# Side-chain swaps in a minibinder against an HMA domain-containing protein

The target is an HMA domain-containing protein from Corynebacterium.

Target sequence, possibly one domain of the protein: MTKNYRFEGPTDTNSVDTLQAEVSQVLGTQGVDINAETKVMRVTGEGFTDEQIEYAVEYAGFSLIDA

Starting binder sequence: SNAANMSPSELKAFAKEIVSKAQEIMKAGGEDEPLDKLEDEYADDLVEALKAHPEFGVDGDELEAAKDEKKRVYLMLRAANIVVNQ

Predicted starting complex, target first:
Amino acid sequence: MTKNYRFEGPTDTNSVDTLQAEVSQVLGTQGVDINAETKVMRVTGEGFTDEQIEYAVEYAGFSLIDA
Amino acid sequence: SNAANMSPSELKAFAKEIVSKAQEIMKAGGEDEPLDKLEDEYADDLVEALKAHPEFGVDGDELEAAKDEKKRVYLMLRAANIVVNQ
Repeated sequence: MTKNYRFEGPTDTNSVDTLQAEVSQVLGTQGVDINAETKVMRVTGEGFTDEQIEYAVEYAGFSLIDA
Repeated sequence: SNAANMSPSELKAFAKEIVSKAQEIMKAGGEDEPLDKLEDEYADDLVEALKAHPEFGVDGDELEAAKDEKKRVYLMLRAANIVVNQ
């Protein structure tokens, strides 16, 4: 499955790399694509939950929006 | 055995068991109750073992201090996954 998440937070390359690393550690994720211009993160995989993604995003210093 | 007495290899195997069980739960729908039970079963022992093995570079204090059960599940799985990937 593929899910899109809108986020807010830092825009520098190091911060975005941290976000990708944290979300990629969520069990069930197979691919994470971050577009810093549109502020949309696309997560592909099986068995990941919105809640686990949200905690990973917040752990990286970002926030999910539209919740 | 006592979690503080785990060898490094035993801690990796323990972390792998946590990850494997979590993956089964998440493939089956990722319901909160099974993940909460997994946390209840493993989190305290994982904290104790992490404190005994600082060479893994994973700090168990965040997990130990967390009071929200869903946050504890996240932190437990995060720590276990880091250990597995050492």

All structures and binding changes here are computed predictions, not experimental observations.

Design 1. With the binder's Phe56 swapped to Tyr, is binding to the target tightened or loosened?
Prediction: Seemingly neither. This loop position makes no steady contact with the target as either residue, so the added hydroxyl appears to have no partner there. The swap is not kept.

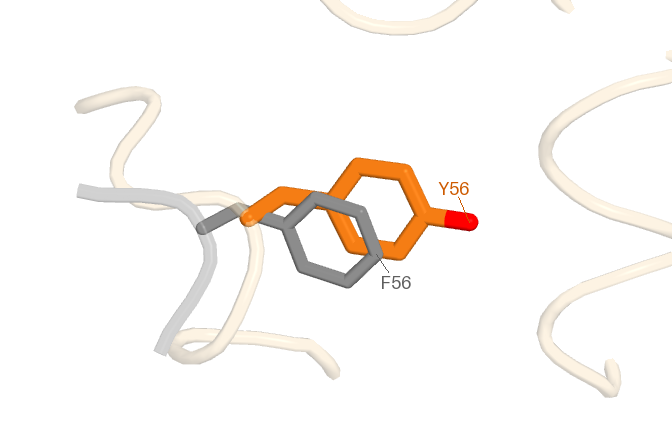
Phe56 to Tyr, with the old side chain gray and the new one orange; target residues, blue in close-ups, are too distant to appear here. These views use one predicted model apiece and draw its polar contacts as dashes; the text follows the consensus of the predictions, so the two can differ.

Design 2. Compared with the best design so far, does the Ala22 to Ile version of the binder have improved binding?
Prediction: No, modelled binding declines sharply. Ala22, in helix 1, only grazes the target's Leu27, and with Ile the binder cannot be placed reliably on the target. A bulky, branched side chain may not fit where a methyl group did. Ala22 stays.

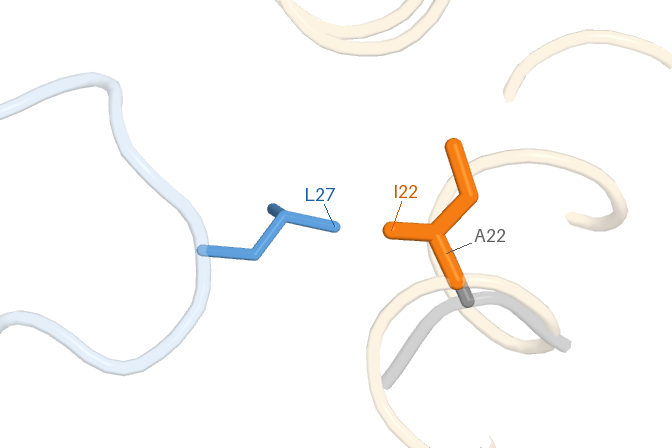
Ala22 to Ile, overlaid on the earlier design's pose beside the target's Leu27.

Design 3. Could swapping the binder's Met26 to Glu weaken the interaction?
Prediction: Yes, it is expected to weaken it. Met26, in helix 1, rests against the target's loop residues Leu27 and Gly47, whereas the Glu version has no dependable bound arrangement. A carboxylate is probably a poor match for this largely nonpolar patch. Met26 stays.

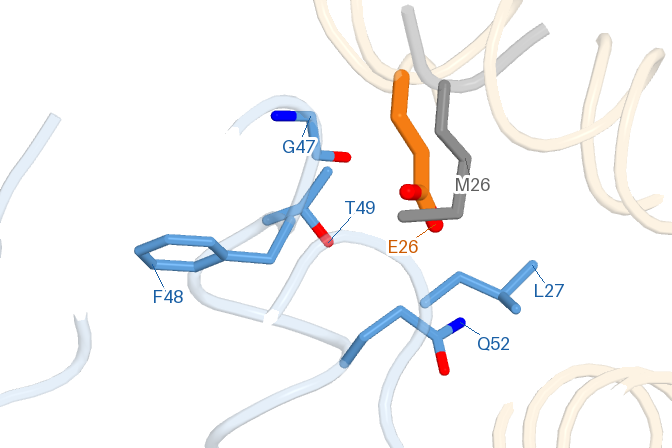
Met26 to Glu, with the target's Leu27, Gly47, Phe48, Thr49 and Gln52.

Design 4. Is binding lower or higher after the binder's Gly30 is swapped to Ala?
Prediction: Neither; computed binding is essentially the same. Gly30, in a loop, brushes the target's Thr49, and Ala makes no lasting contact. That light touch seems to contribute little, and the swap is set aside.

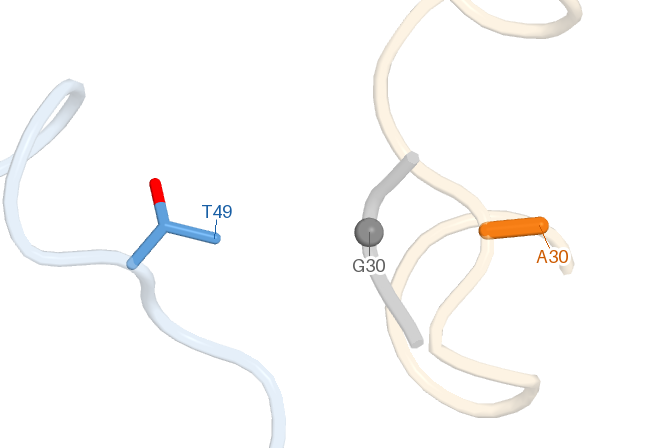
Gly30 to Ala, near the target's Thr49.

Design 5. Would swapping the binder's Gln23 to Ser likely compromise its hold on the target?
Prediction: Unlikely; the modelled hold stays about the same. At this helix 1 position, both the long amide and the short hydroxyl side chain only skim the target's Leu27. The starting binder remains the best design so far.

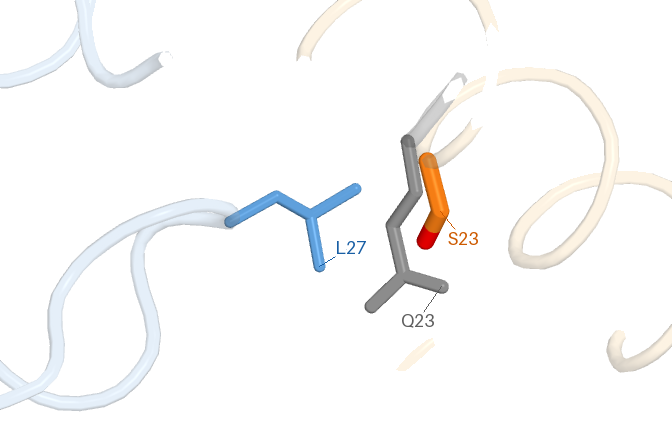
Gln23 to Ser, near the target's Leu27.

Design 6. Would swapping the binder's Arg78 to Tyr help or hurt the interaction?
Prediction: Hurt, and by a large predicted margin. From helix 4, Arg78 forms a salt bridge with the target's Glu22, and it both hydrogen-bonds to and lies against the target's Tyr59. With Tyr, the binder's placement becomes uncertain. Losing the positive charge that pairs with Glu22 is a plausible cause. Arg78 stays.

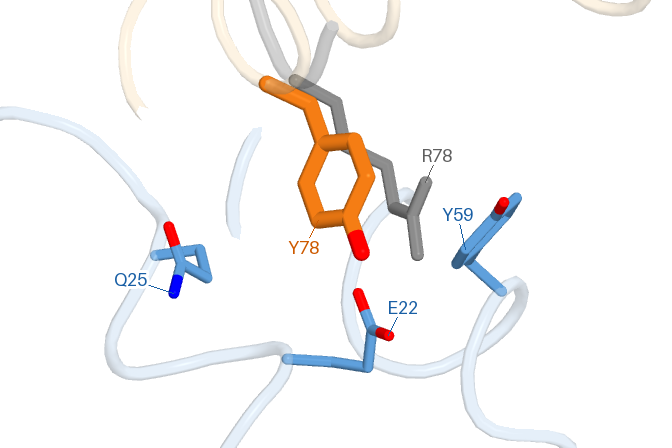
Arg78 to Tyr, with the target's Glu22, Gln25 and Tyr59.

Design 7. With the binder's Asn81 swapped to Met, is binding tightened or loosened?
Prediction: Tightened, by the look of the model. Asn81, in helix 4, hydrogen-bonds to the backbone of the target's Gln25. Met gives up that bond and lightly touches the target's Gln25 and Leu27. Elsewhere, the binder's Gln23 takes over from its Val19 in packing against Leu27, and its Tyr74 loses a hydrogen bond to the target's Glu22. A nonpolar side chain may suit the surroundings of Leu27, though these mixed changes do not clearly explain the gain. Met81 is carried forward.

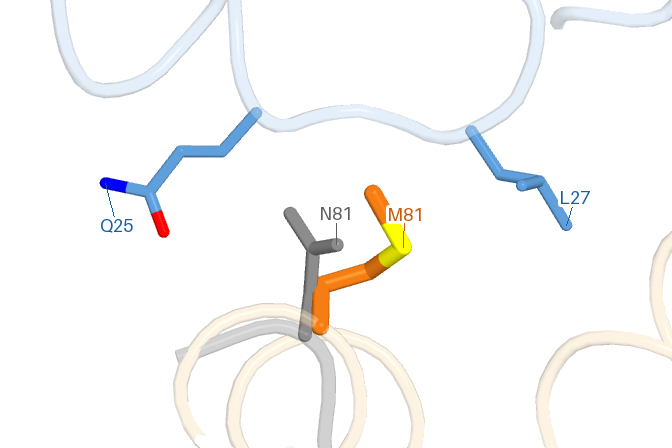
Asn81 to Met, with the target's Gln25 and Leu27.

Design 8. Compared with the best design so far, does the Tyr74 to Phe version of the binder have improved binding?
Prediction: Yes, computed binding improves. Tyr74, in helix 4, sits against the target's Tyr55, Ala56 and Tyr59. Phe keeps those contacts and adds the target's Gln52. The hydroxyl has already lost its bond to the target's Glu22, so removing it may spare the cost of burying an unpaired polar group. Phe74 is carried forward with Met81.

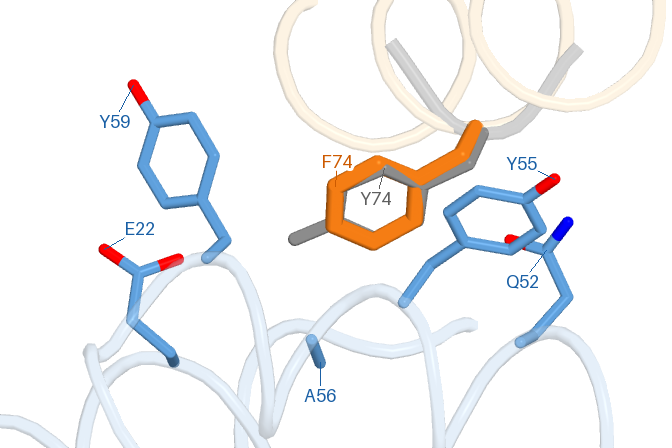
Tyr74 to Phe, with the target's Glu22, Gln52, Tyr55, Ala56 and Tyr59.

Design 9. Could swapping the binder's Glu62 to Met weaken the interaction?
Prediction: Yes, a weaker interaction is expected. Glu62, in helix 3, leans on the target's Tyr59 and hydrogen-bonds to it. Met preserves the packing but loses the bond, which suggests that a good acceptor for the tyrosine hydroxyl matters here. Glu62 stays.

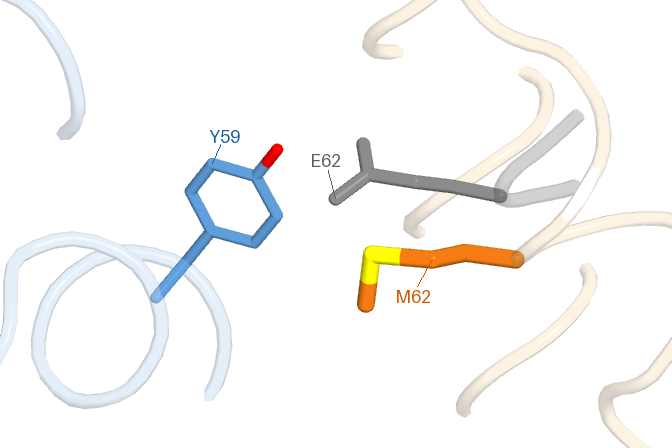
Glu62 to Met, beside the target's Tyr59.

Design 10. Is binding lower or higher after the binder's Val73 is swapped to Thr?
Prediction: Lower, as modelled. Either residue at this helix 4 position only grazes the target's Gln52, and the binder's Met26 even gains packing against the target's Leu27, so the contacts do not explain the decline. Thr resembles Val in shape but is more polar, and might support the binder's fold less well. Val73 stays.

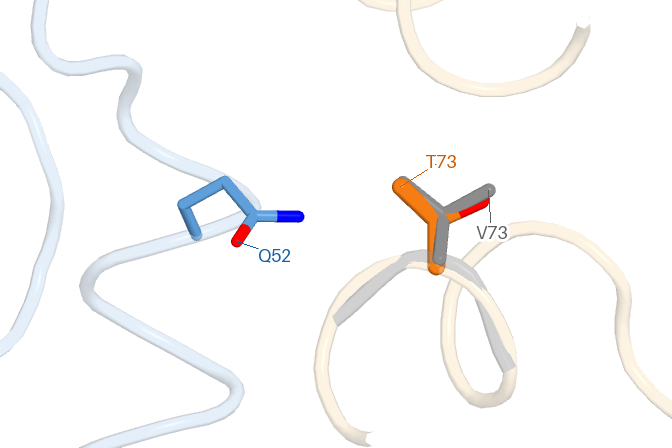
Val73 to Thr, near the target's Gln52.

Design 11. Would swapping the binder's Pro8 to Asp likely compromise its hold?
Prediction: Unlikely; the hold is expected to stay the same. Neither residue at this helix 1 position has a steady contact with the target, so the new charge probably goes unfelt at the interface. The swap is not kept.

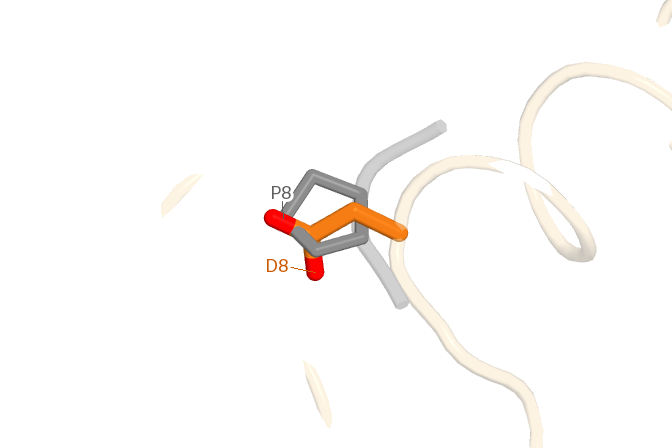
Pro8 to Asp, with no target residue close enough to show.

Design 12. Would swapping the binder's Gln23 to Leu help or hurt the interaction?
Prediction: Neither, really, in the computed complex. Leu nestles against the target's Leu27, as Gln now does. The binder also gains packing from Met26 to the target's Leu27 and from Lys27 to the target's Glu46, yet these extra contacts bring no predicted benefit. The swap is set aside.

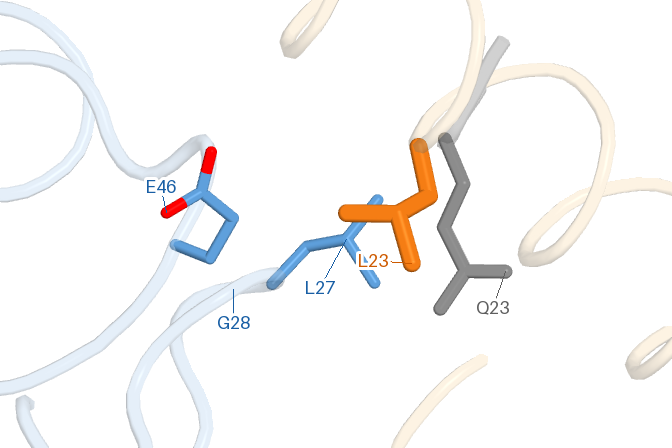
Gln23 to Leu, with the target's Leu27, Gly28 and Glu46.

Design 13. With Gln23 swapped to Ser in a binder that now carries Met81 and Phe74, is binding tightened or loosened?
Prediction: Tightened, going by the model. Gln23 packs against the target's Leu27 and the shorter Ser hardly reaches it, so the contacts offer no clear reason. The same swap is neutral in design 5, which shows that its effect can depend on the rest of the binder. Ser23 is carried forward.

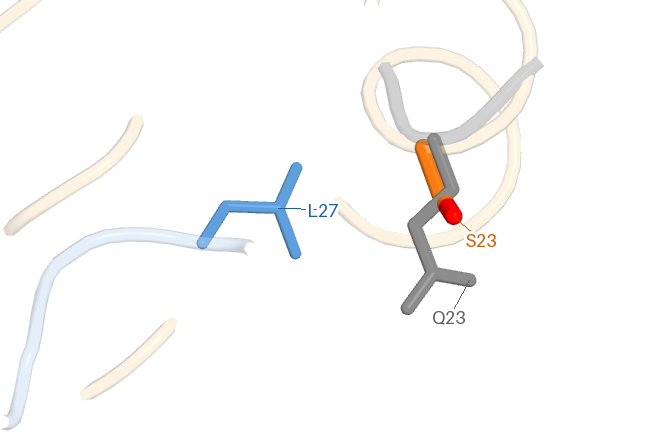
Gln23 to Ser, beside the target's Leu27.

Design 14. Compared with the best design so far, does the Val19 to Leu version of the binder have improved binding?
Prediction: No, modelled binding is on a par. Both side chains only skim the target's Leu27 from helix 1. The binder's Met81 settles more closely against the target's Gln25 and Leu27, without evident benefit. Val19 stays.

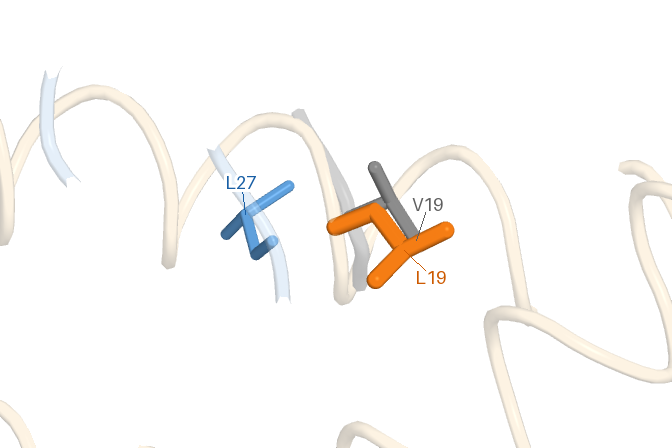
Val19 to Leu, near the target's Leu27.

Design 15. Could swapping the binder's Met26 to Gln weaken the interaction?
Prediction: Yes, the computed interaction weakens. Met26 now lies against the target's Thr49 and Gln52. Gln instead hydrogen-bonds to the backbone of the target's Gly47, and the binder's Phe74 loses its packing with Gln52. Together with the Glu swap in design 3, this suggests that nonpolar packing is worth more here than a polar bond. Met26 stays.

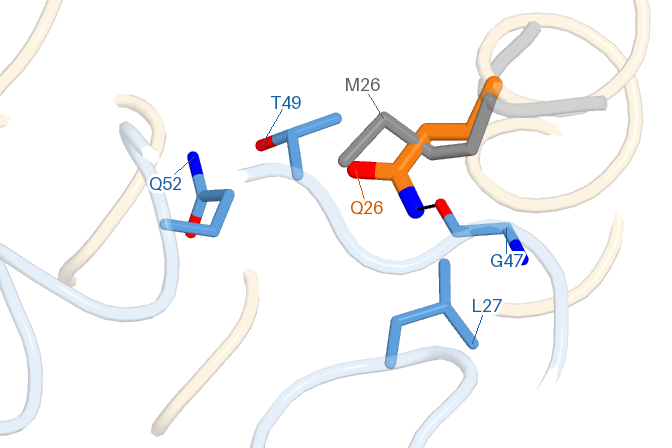
Met26 to Gln, with the target's Leu27, Gly47, Thr49 and Gln52.

Design 16. Is binding lower or higher after the binder's Phe74 is swapped to Arg?
Prediction: Far lower, as computed. Phe74 covers the target's Gln52, Tyr55, Ala56 and Tyr59, and with Arg no trustworthy complex emerges. This helical face accommodates the ring of Tyr or Phe, but probably cannot compensate for a buried charge. Phe74 stays.

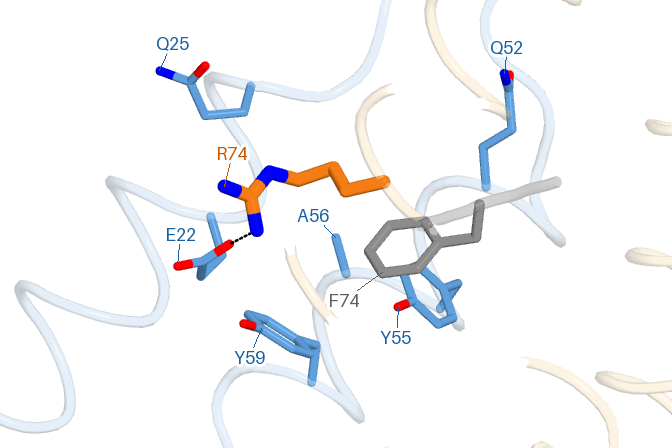
Phe74 to Arg, with the target's Glu22, Gln25, Gln52, Tyr55, Ala56 and Tyr59.

Design 17. Would swapping Arg78 to Tyr, this time in the binder carrying Ser23, Phe74 and Met81, likely compromise its hold?
Prediction: Yes, the modelled hold is severely compromised. Tyr hydrogen-bonds to the target's Glu22 and packs against its Glu22, Gln25 and Tyr59. However, the salt bridge and the hydrogen bond from position 78 to Tyr59 disappear, and the binder's Glu62 stops packing against that ring. As in design 6, a neutral aromatic seems unable to replace arginine's charge and hydrogen bonding. Arg78 stays.

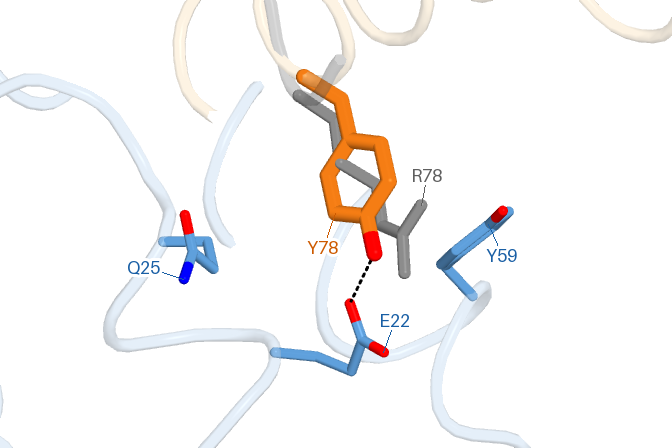
Arg78 to Tyr, among the target's Glu22, Gln25 and Tyr59.

The best design overall combines Gln23 to Ser, Tyr74 to Phe and Asn81 to Met. It is predicted to bind far better than the starting binder, and its interface is modelled with confidence.

Final binder sequence: SNAANMSPSELKAFAKEIVSKASEIMKAGGEDEPLDKLEDEYADDLVEALKAHPEFGVDGDELEAAKDEKKRVFLMLRAAMIVVNQ

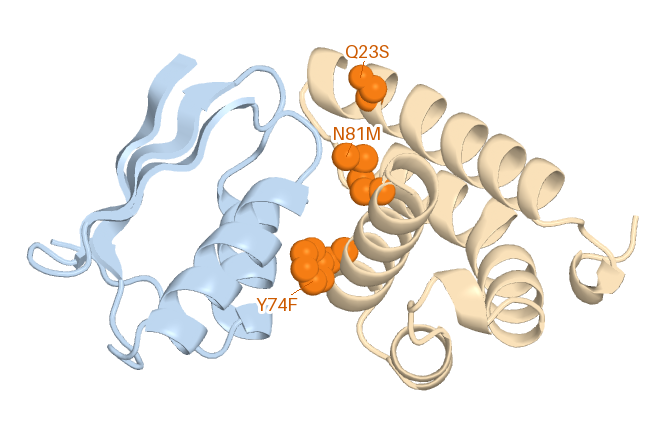
The final complex, with the target pale blue, the binder pale orange and the side chains changed from the start as orange spheres.

The predictions favor a binder whose helix 4 lies along the target's helical face around Tyr55 and Tyr59. Binder position 74 does best with a nonpolar aromatic ring, and position 78 with an arginine that links the target's Glu22 and Tyr59. Support comes from a hydrogen-bond acceptor at binder position 62, also facing Tyr59, and a flexible nonpolar Met at position 26, against the target's Thr49 and Gln52. The binder's Asp68, Lys70, Lys71 and Leu75 also engage those tyrosines, with Lys70 pairing with the target's Glu51, although no swap tests them.

Near the target's Leu27, the predictions favor Met at binder position 81 and, once Met81 and Phe74 are present, a small Ser at 23. They argue against bulky Ile at 22, polar Glu or Gln at 26, Met at 62, Thr at 73, charged Arg at 74 and neutral Tyr at 78.